An arginine-rich surface poses a double problem for a binder. Each arginine ends in a positive charge that is costly to bury without a partner, yet carries it on a hydrocarbon stem that can pack like a nonpolar side chain. The target here, a winged helix-turn-helix domain-containing protein from Pseudomonadota, offered a nanobody such a surface, most of it helical.

Target sequence: RARAEAGTEPQAAAPPAPRRAPDERRFAGFRLLPAERRLLDPAGAEVALTPMEFDLLLTLASNPGQVLTRDRLLRLTPGRPADPLDRSVDIRVTRLRRKLEPDPNNPTLIRTVRGQGYLFSPDG

Starting nanobody: QVQLQESGGGTVQPGGSLKLSCSAAPEFFSTIDLMGWFRQAPGQEREFVAGILAADGILYYADSVKGRFTISRDNAMNAVYLQMNSVKAEDTAVYYCAAVTESNEDIDNLDDFYWGQGTQVTVSS

Predicted complex (target, then binder):
């Protein structure tokens, strides 16, 4: 008869998620935890985001259903000067889509509004 | 080792046209998020000219070239092109192809971009 493996401890990839956070946002099975600056996927594992990616996602998720211009996304990101040729927002959206969208080539969470900016659609 | 290869530079008269090309190996080209051109005249800092985002195909132009230059991308040739029309004396510069790839985490730092060796454009007066 096989005996239990004493002394073997599973190692979680990320800390346990809090049961409830006051400012938690949920979308597509993800849990965004602003106070902890963490994003958890539907399986509860932490999604690694750079600080700029996190700030961009938080700005989008805080304004769901609202088209945000590049200028507005730049101004809502702390410490960044406005630059009308700043392409960084578009690159960061591309990278967020790779981490969040089931198919980054057909995004449903972070949508491009041609000529205007980006729209966060947590319900599809 | 140089990952980006520019071509098409040369001498052109004011008001004329010239087409620049920038190509990369297919494996490298597929990793590019943003590709485009900067230029540098003697004694000047490099300045952005035009760029194209691999996702969505969003185009970027410096104000000084809008309406005169057109950037395009050819995935079959693993290349981007800069069509320069109505060129002016102030367009004289070395034109550098530049790319930001998936591996560039600090996308605000130009020193981390991939750069070609440059191609000279001279607008003769």
């Amino acid at each position: 008869r096989a005996r239990a493996e004493a002394g073997t401890e599973p190692q979680a990839a990320a800390p346990p998620a809090p049961r409830r956070a006051p400012d938690e946002r949920r979308f597509a099975g993800f849990r965004l935890l602003p106070a902890e600056r963490r994003l958890l996927d539907p399986a509860g594992a932490e999604v690694a985001l750079t600080p700029m990616e996190f700030d961009l996602l938080l700005t989008l998720a805080s304004n769901p259903g609202q088209v945000l211009t590049r200028d507005r996304l730049l101004r809502l990101t702390p410490g960044r000067p406005a630059d009308p040729l700043d392409r960084s927002v578009d690159i960061r959206v591309t990278r967020l889509r790779r981490k969040l969208e089931p198919d980054p080539n057909n995004p449903t969470l972070i949508r491009t509004v041609r000529g205007q900016g980006y729209l966060f659609s947590p319900d599809g | 080792q140089v990952q980006l290869q520019e071509s098409g530079g040369g001498t052109v008269q004011p008001g004329g046209s010239l087409k620049l090309s920038c190509s990369a190996a297919p494996e490298f080209f597929s990793t590019i998020d943003l590709m485009g051109w900067f230029r540098q005249a003697p004694g000047q800092e490099r300045e952005f000219v035009a760029g194209i985002l691999a996702a969505d195909g969003i185009l970027y132009y410096a104000d000084s070239v809008k309406g005169r230059f057109t950037i395009s991308r050819d995935n079959a040739m693993n290349a981007v092109y800069l069509q320069m029309n109505s060129v002016k004396a102030e367009d004289t510069a070395v034109y550098y192809c530049a790319a930001v790839t998936e591996s560039n985490e600090d996308i605000d730092n130009l020193d981390d971009f991939y750069w070609g060796q440059g191609t000279q454009v001279t607008v003769s007066s």

All structures and binding effects below were inferred by computation, not observed in experiments. Numbering runs sequentially along each chain, without an antibody scheme, and residues belong to the nanobody unless assigned to the target. Each mutant was built on and compared with the reference, the best design up to that point.

## Mutant 1: two CDR3 positions

N104→I + D111→E left predicted binding essentially unchanged. Residue 104 hydrogen-bonded to target R95 through the backbone both before and after, which probably explains the tolerance. Neither acid at 111 held a steady contact. E102 lost its packing against target R98 at no evident cost, and the starting design remained the reference.

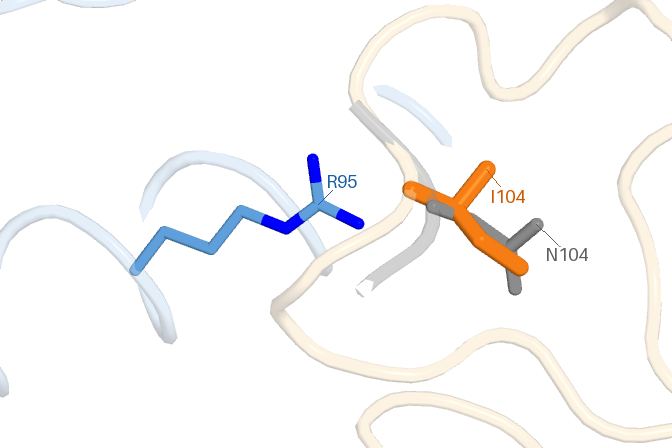
N104→I beside target R95, with the old side chain in gray, the new one in orange and the target in blue. Dashes in these pictures mark polar contacts in a single prediction; the text follows the consensus of the predictions, so the two can differ.

## Mutant 2: positions 102 and 107

E102→D + I107→F reduced predicted binding. In CDR3, E102 had rested against target R98, and I107 had nestled among target S88, I91 and R92. The mutant could not be placed reliably. The ring may have been too bulky for the isoleucine's niche, but the two edits were not separated.

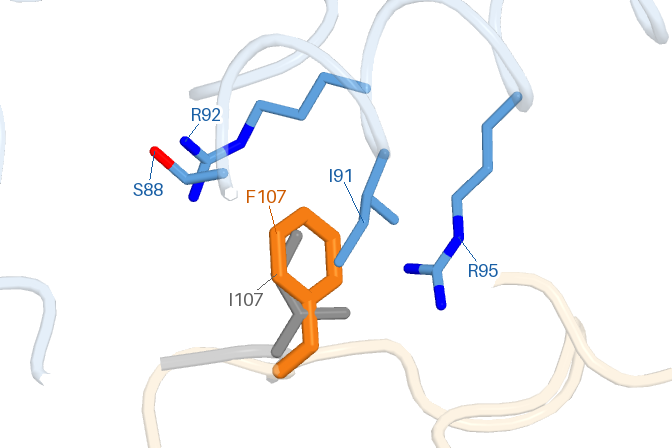
I107→F with target S88, I91, R92 and R95.

## Mutant 3: aromatics in CDR2

L53→Y + Y60→F gave a far poorer predicted binder. L53 had lain against target D90 and I91, while Y60 had leaned on target R87 and D90 and hydrogen-bonded to the latter. No dependable binding geometry emerged. Crowding at 53, loss of the hydroxyl at 60, or both could have been responsible.

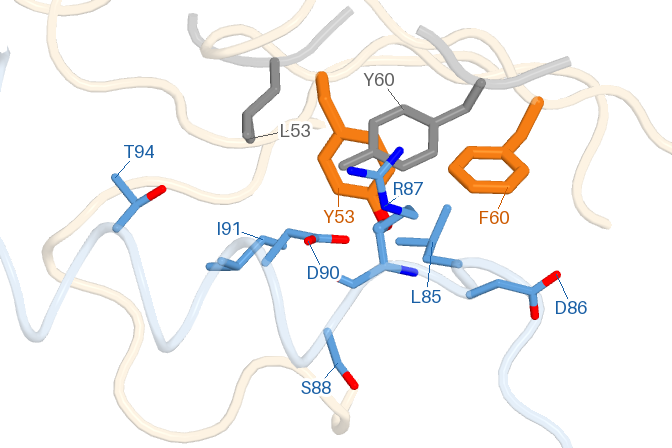
L53→Y + Y60→F near target R87, D90, I91 and T94.

## Mutant 4: all three loops

D33→N + L53→I + Y60→F + D108→S underperformed in silico. The salt bridges from D33 in CDR1 to target R95 and R98 disappeared, as did those from D108 in CDR3 to target R80 and R92. The nanobody settled differently: N33 hydrogen-bonded to target R98 and N105, I53 met target D90, F60 met target I91, and S108 made only glancing contact. Lost charge pairing was a plausible cause, though not an isolated one.

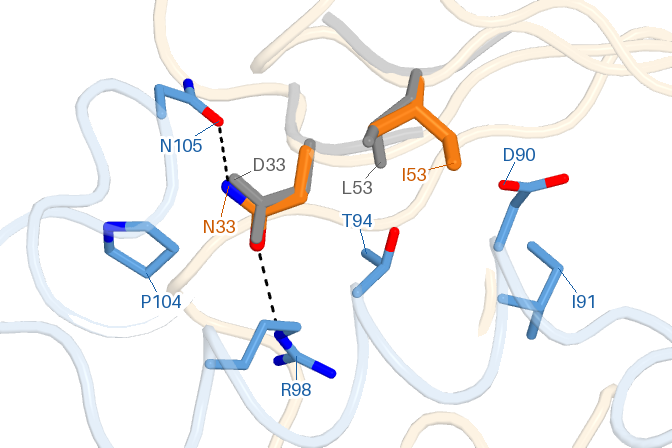
D33→N + L53→I near target D90, I91, R98 and N105, with the old binder laid onto the new pose.

## Mutant 5: a longer acid

D33→E improved predicted binding. Glutamate kept both salt bridges to target R95 and R98 and added packing against the former. Its extra methylene probably let it reach the charges while lying along an arginine side chain. Elsewhere, D56 gained a backbone hydrogen bond with target R114. This mutant became the reference.

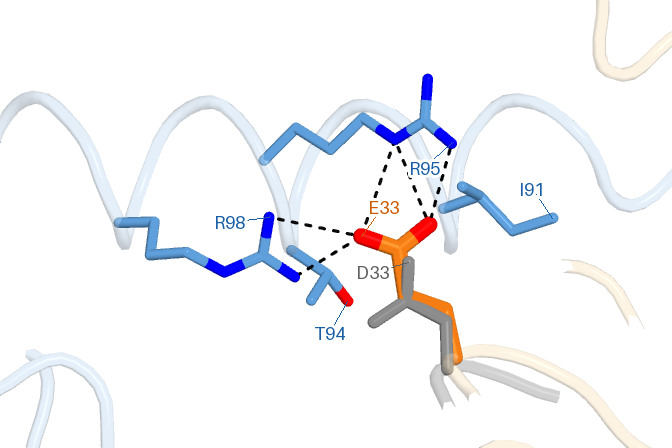
D33→E with target I91, T94, R95 and R98.

## Mutant 6: positions 60 and 108

Y60→R + D108→Y brought a large predicted loss. R60 paired with target D86 in place of the tyrosine's contacts with target R87 and D90. Y108 spread over target M52, R80, D83 and S88, hydrogen-bonding to the serine, but target R92 lost both its salt bridge and its contact with I107. The new contacts were apparently worth less than those they displaced.

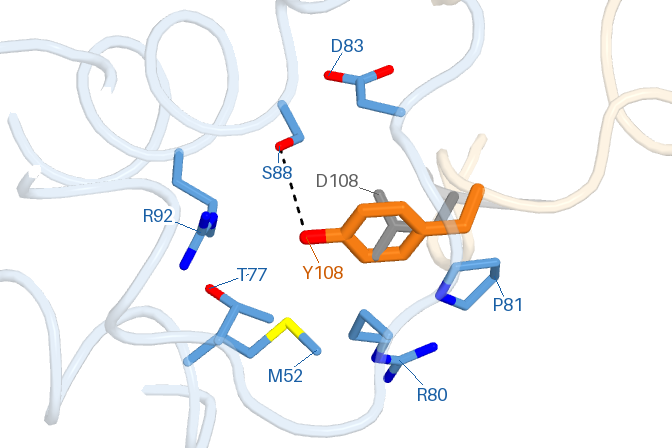
D108→Y among target M52, R80, D83, S88 and R92.

## Mutant 7: CDR2 and CDR3

With D56→N + V100→F + I107→Q + D108→Y, predicted binding was sharply reduced. The edits removed the charges paired with target R97 and R92, enlarged V100 beside target I91, and made the nonpolar contact at 107 polar. Any of these might have hurt, and the modelled complex was too uncertain to show new contacts.

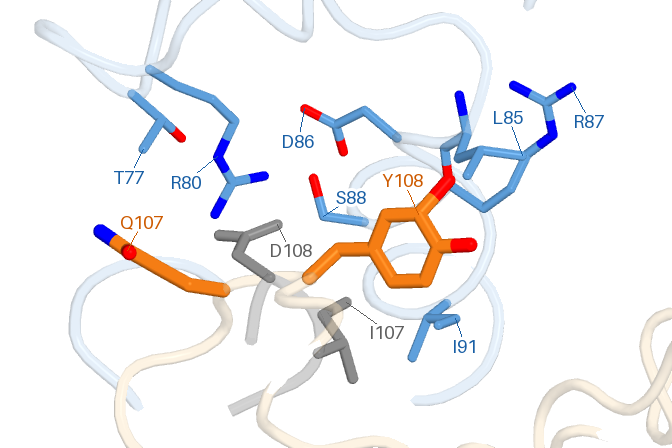
D108→Y + I107→Q near target R80, R87, S88 and I91.

## Mutant 8: nonpolar residues in CDR2

A54→F + D56→M produced a better predicted binder. D56 had formed a salt bridge with target R97 and hydrogen bonds with target T112 and R114. M56 instead lay against target D90 and Y118, while residue 54 still had no steady contact. Elsewhere, D108 gained a hydrogen bond to target S88, and E102 loosened from target R98.

Salt bridges must repay the cost of shedding water, so flexible nonpolar packing may have been the better bargain, although F54 could have acted indirectly. Both edits were carried forward.

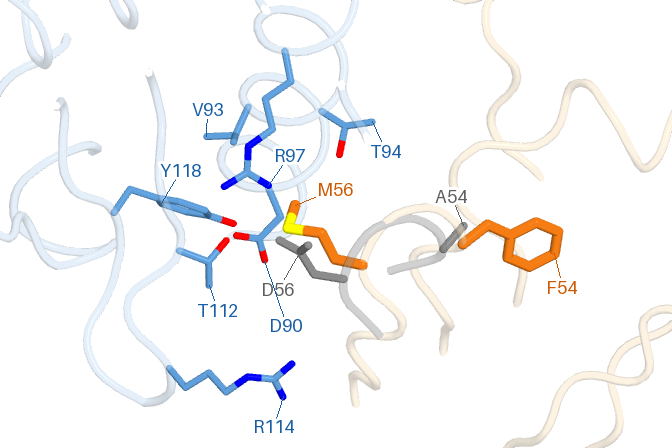
D56→M + A54→F near target D90, R97, T112, R114 and Y118.

## Mutant 9: charge and backbone

L53→Y + A55→P + E102→R + D108→G was expected to be a much weaker binder. L53 and A55 had contacted target D90 and T94, respectively, and D108 had bonded to target S88 and R92. No trustworthy arrangement was found. Proline and glycine may have disturbed the loops, and the charge changes probably suited this basic surface poorly.

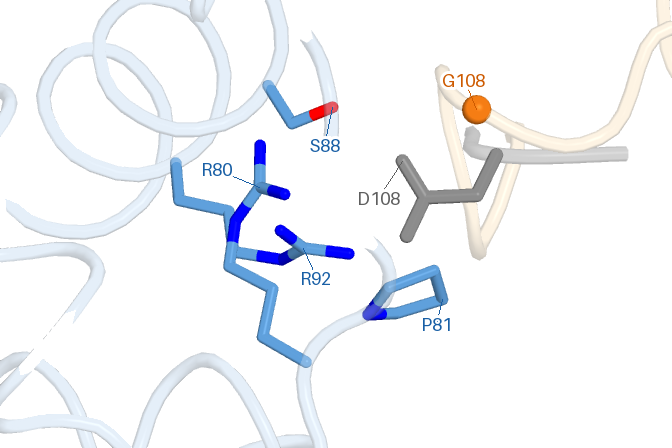
D108→G near target R80, P81, S88 and R92, with the mutant laid onto the earlier design's pose.

## Mutant 10: relocating an acid

E33→G + N104→D underperformed badly in silico. Glycine removed the side chain that bridged target R95 and R98. The new acid at 104 did not compensate, although that position had shared a backbone hydrogen bond with target R95. The new contacts could not be determined, but the result suggested that a charge's placement mattered beyond the net charge.

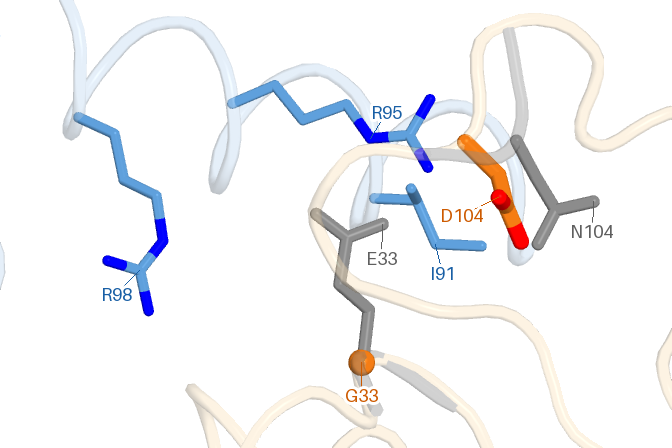
E33→G + N104→D with target I91, R95 and R98.

## Mutant 11: four loop positions

G57→D + V100→I + E102→P + N104→I yielded a predicted gain. Residue 57 in CDR2 still lacked a steady contact, I100 only grazed target I91 and R95, and P102 brushed target R95 and R98 as glutamate had. I104 kept the backbone hydrogen bond to target R95. These contacts did not explain the gain. All four edits entered the reference.

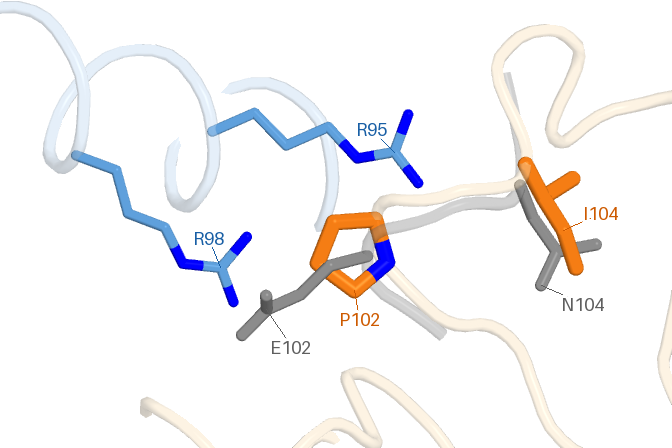
E102→P + N104→I beside target R95 and R98.

## Mutant 12: small branched residues

I58→V + D108→T made a poorer predicted binder. Residue 58 in CDR2 only skimmed the target in either form. T108 traded the salt bridge with target R92 for a hydrogen bond to target R80, and Y60 gained packing against target D90. The missing charge pair seemed the likelier cause, though I58→V could have contributed.

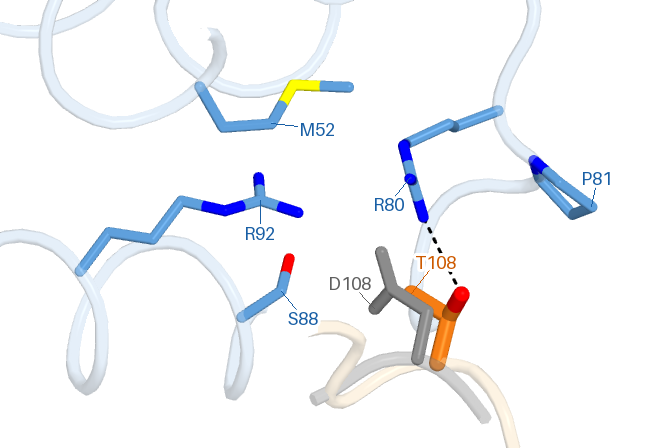
D108→T among target M52, R80, S88 and R92.

## Mutant 13: neighbours in CDR3

After T101→A + P102→E, predicted binding was about the same. Alanine preserved the backbone hydrogen bond to target R95, which evidently did not require threonine. E102 formed a salt bridge with target R98 without a net benefit, perhaps because E33 already paired with that arginine in the reference. Neither edit was kept.

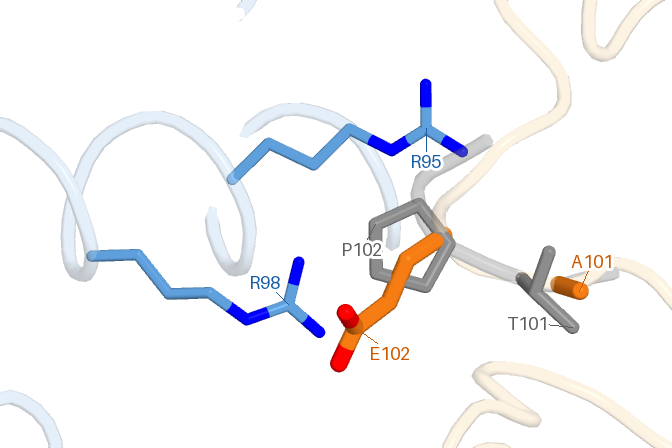
P102→E + T101→A beside target R95 and R98.

## Mutant 14: aromatics in CDR3

T101→W + D108→F led to a predicted loss. W101 kept only a faint contact with target R95 in place of the backbone hydrogen bond. F108 rested on target M52 and S88 but could not pair with target R92. Although L53 and P102 gained some packing, L34 lost its contacts with target R87 and I91, and I107 its contact with target R92. The rings may have unseated the surrounding interface.

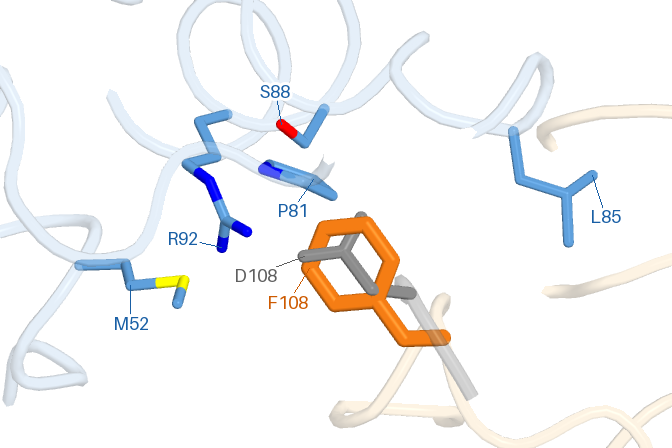
D108→F among target M52, L85, S88 and R92.

## Mutant 15: positions 58 and 60

I58→V + Y60→K greatly reduced predicted binding. K60 formed salt bridges with target D86 and D90, hydrogen-bonded to the backbone of target L85 and still touched target R87. However, framework residue F48 lost its packing against that arginine, and V58 had no steady contact. As in mutant 6, new charge pairs seemed a poor substitute for tyrosine's ring and hydroxyl.

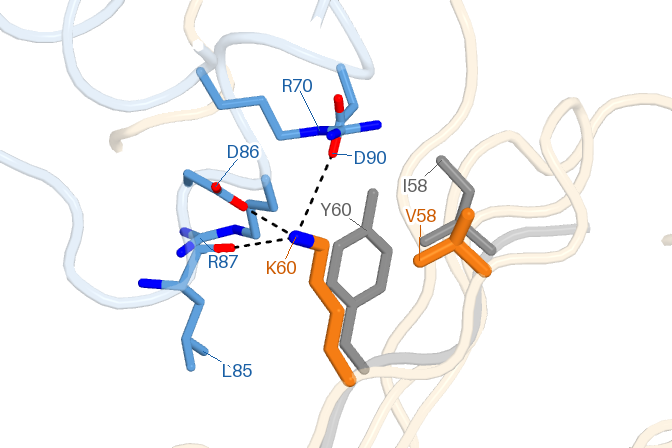
Y60→K + I58→V with target R70, L85, D86, R87 and D90.

## Mutant 16: positions 34 and 102

L34→F + P102→T performed on a par with the reference in silico and was not carried forward. In CDR1, F34 covered target R87 and I91 as leucine had, suggesting room for either nonpolar shape. T102, like proline, stayed at the fringe of target R95 and R98.

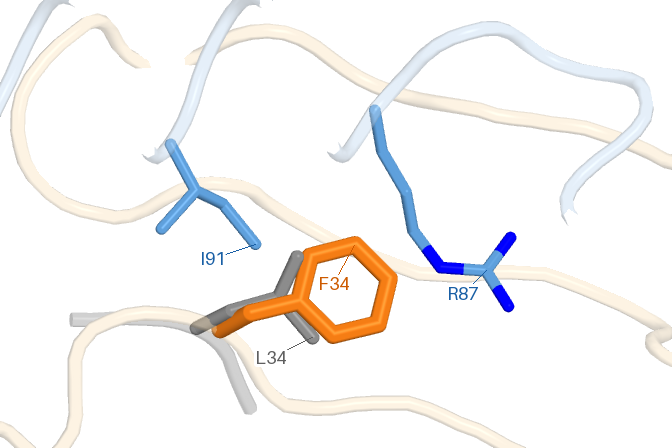
L34→F beside target R87 and I91.

## Mutant 17: threonine in CDR1

E33→T was expected to be a far weaker binder. The salt bridges and packing with target R95 and R98 vanished, leaving only a light touch on target I91. Because this edit came alone, the loss could be assigned to it. Threonine presumably lacked both the reach and the charge to engage the two arginines.

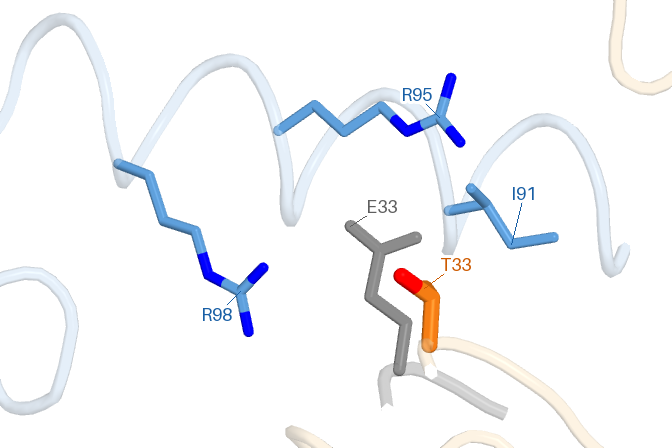
E33→T with target I91, R95 and R98.

## What the predictions favored

The best design overall was mutant 11, which carried D33→E + A54→F + D56→M + G57→D + V100→I + E102→P + N104→I. It was a far better predicted binder than the start, and its interface was modelled with moderate confidence.

Final nanobody: QVQLQESGGGTVQPGGSLKLSCSAAPEFFSTIELMGWFRQAPGQEREFVAGILFAMDILYYADSVKGRFTISRDNAMNAVYLQMNSVKAEDTAVYYCAAITPSIEDIDNLDDFYWGQGTQVTVSS

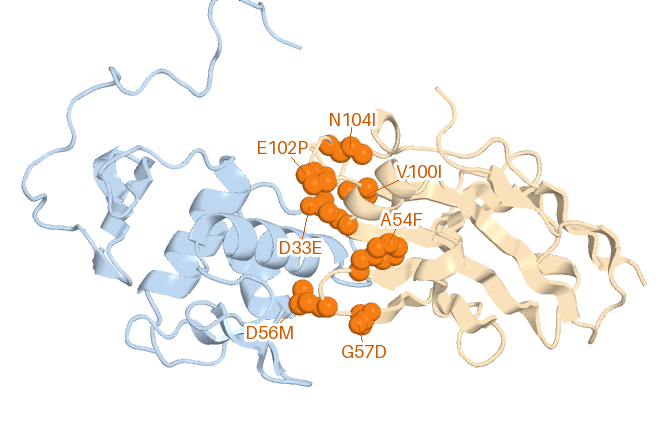
The final complex, with the target in pale blue, the binder in pale orange and side chains that differ from the start as orange spheres.

The predictions favored acids at specific sites. The firmest evidence, from single edits, was for glutamate at 33, facing target R95 and R98. Aspartate at 108, paired with target R92, and tyrosine at 60, spanning target R87 and D90, also appeared important. Every mutant that replaced either underperformed, though always alongside other edits.

Around these anchors, the favored side chains were nonpolar: leucine or phenylalanine at 34 over target R87 and I91, F48 on target R87, L53 and M56 by target D90, A55 on target T94, and I107 among target S88, I91 and R92. Positions 101 and 104 held target R95 through backbone hydrogen bonds and accepted some variation, as did the peripheral position 102.

The predictions argued against neutralizing 33 or 108 and against basic residues at 60, and more tentatively against aromatic bulk at 53, 101 or 107. Simply adding salt bridges was not rewarded. The modelled target preferred a few well-placed acids surrounded by close nonpolar packing.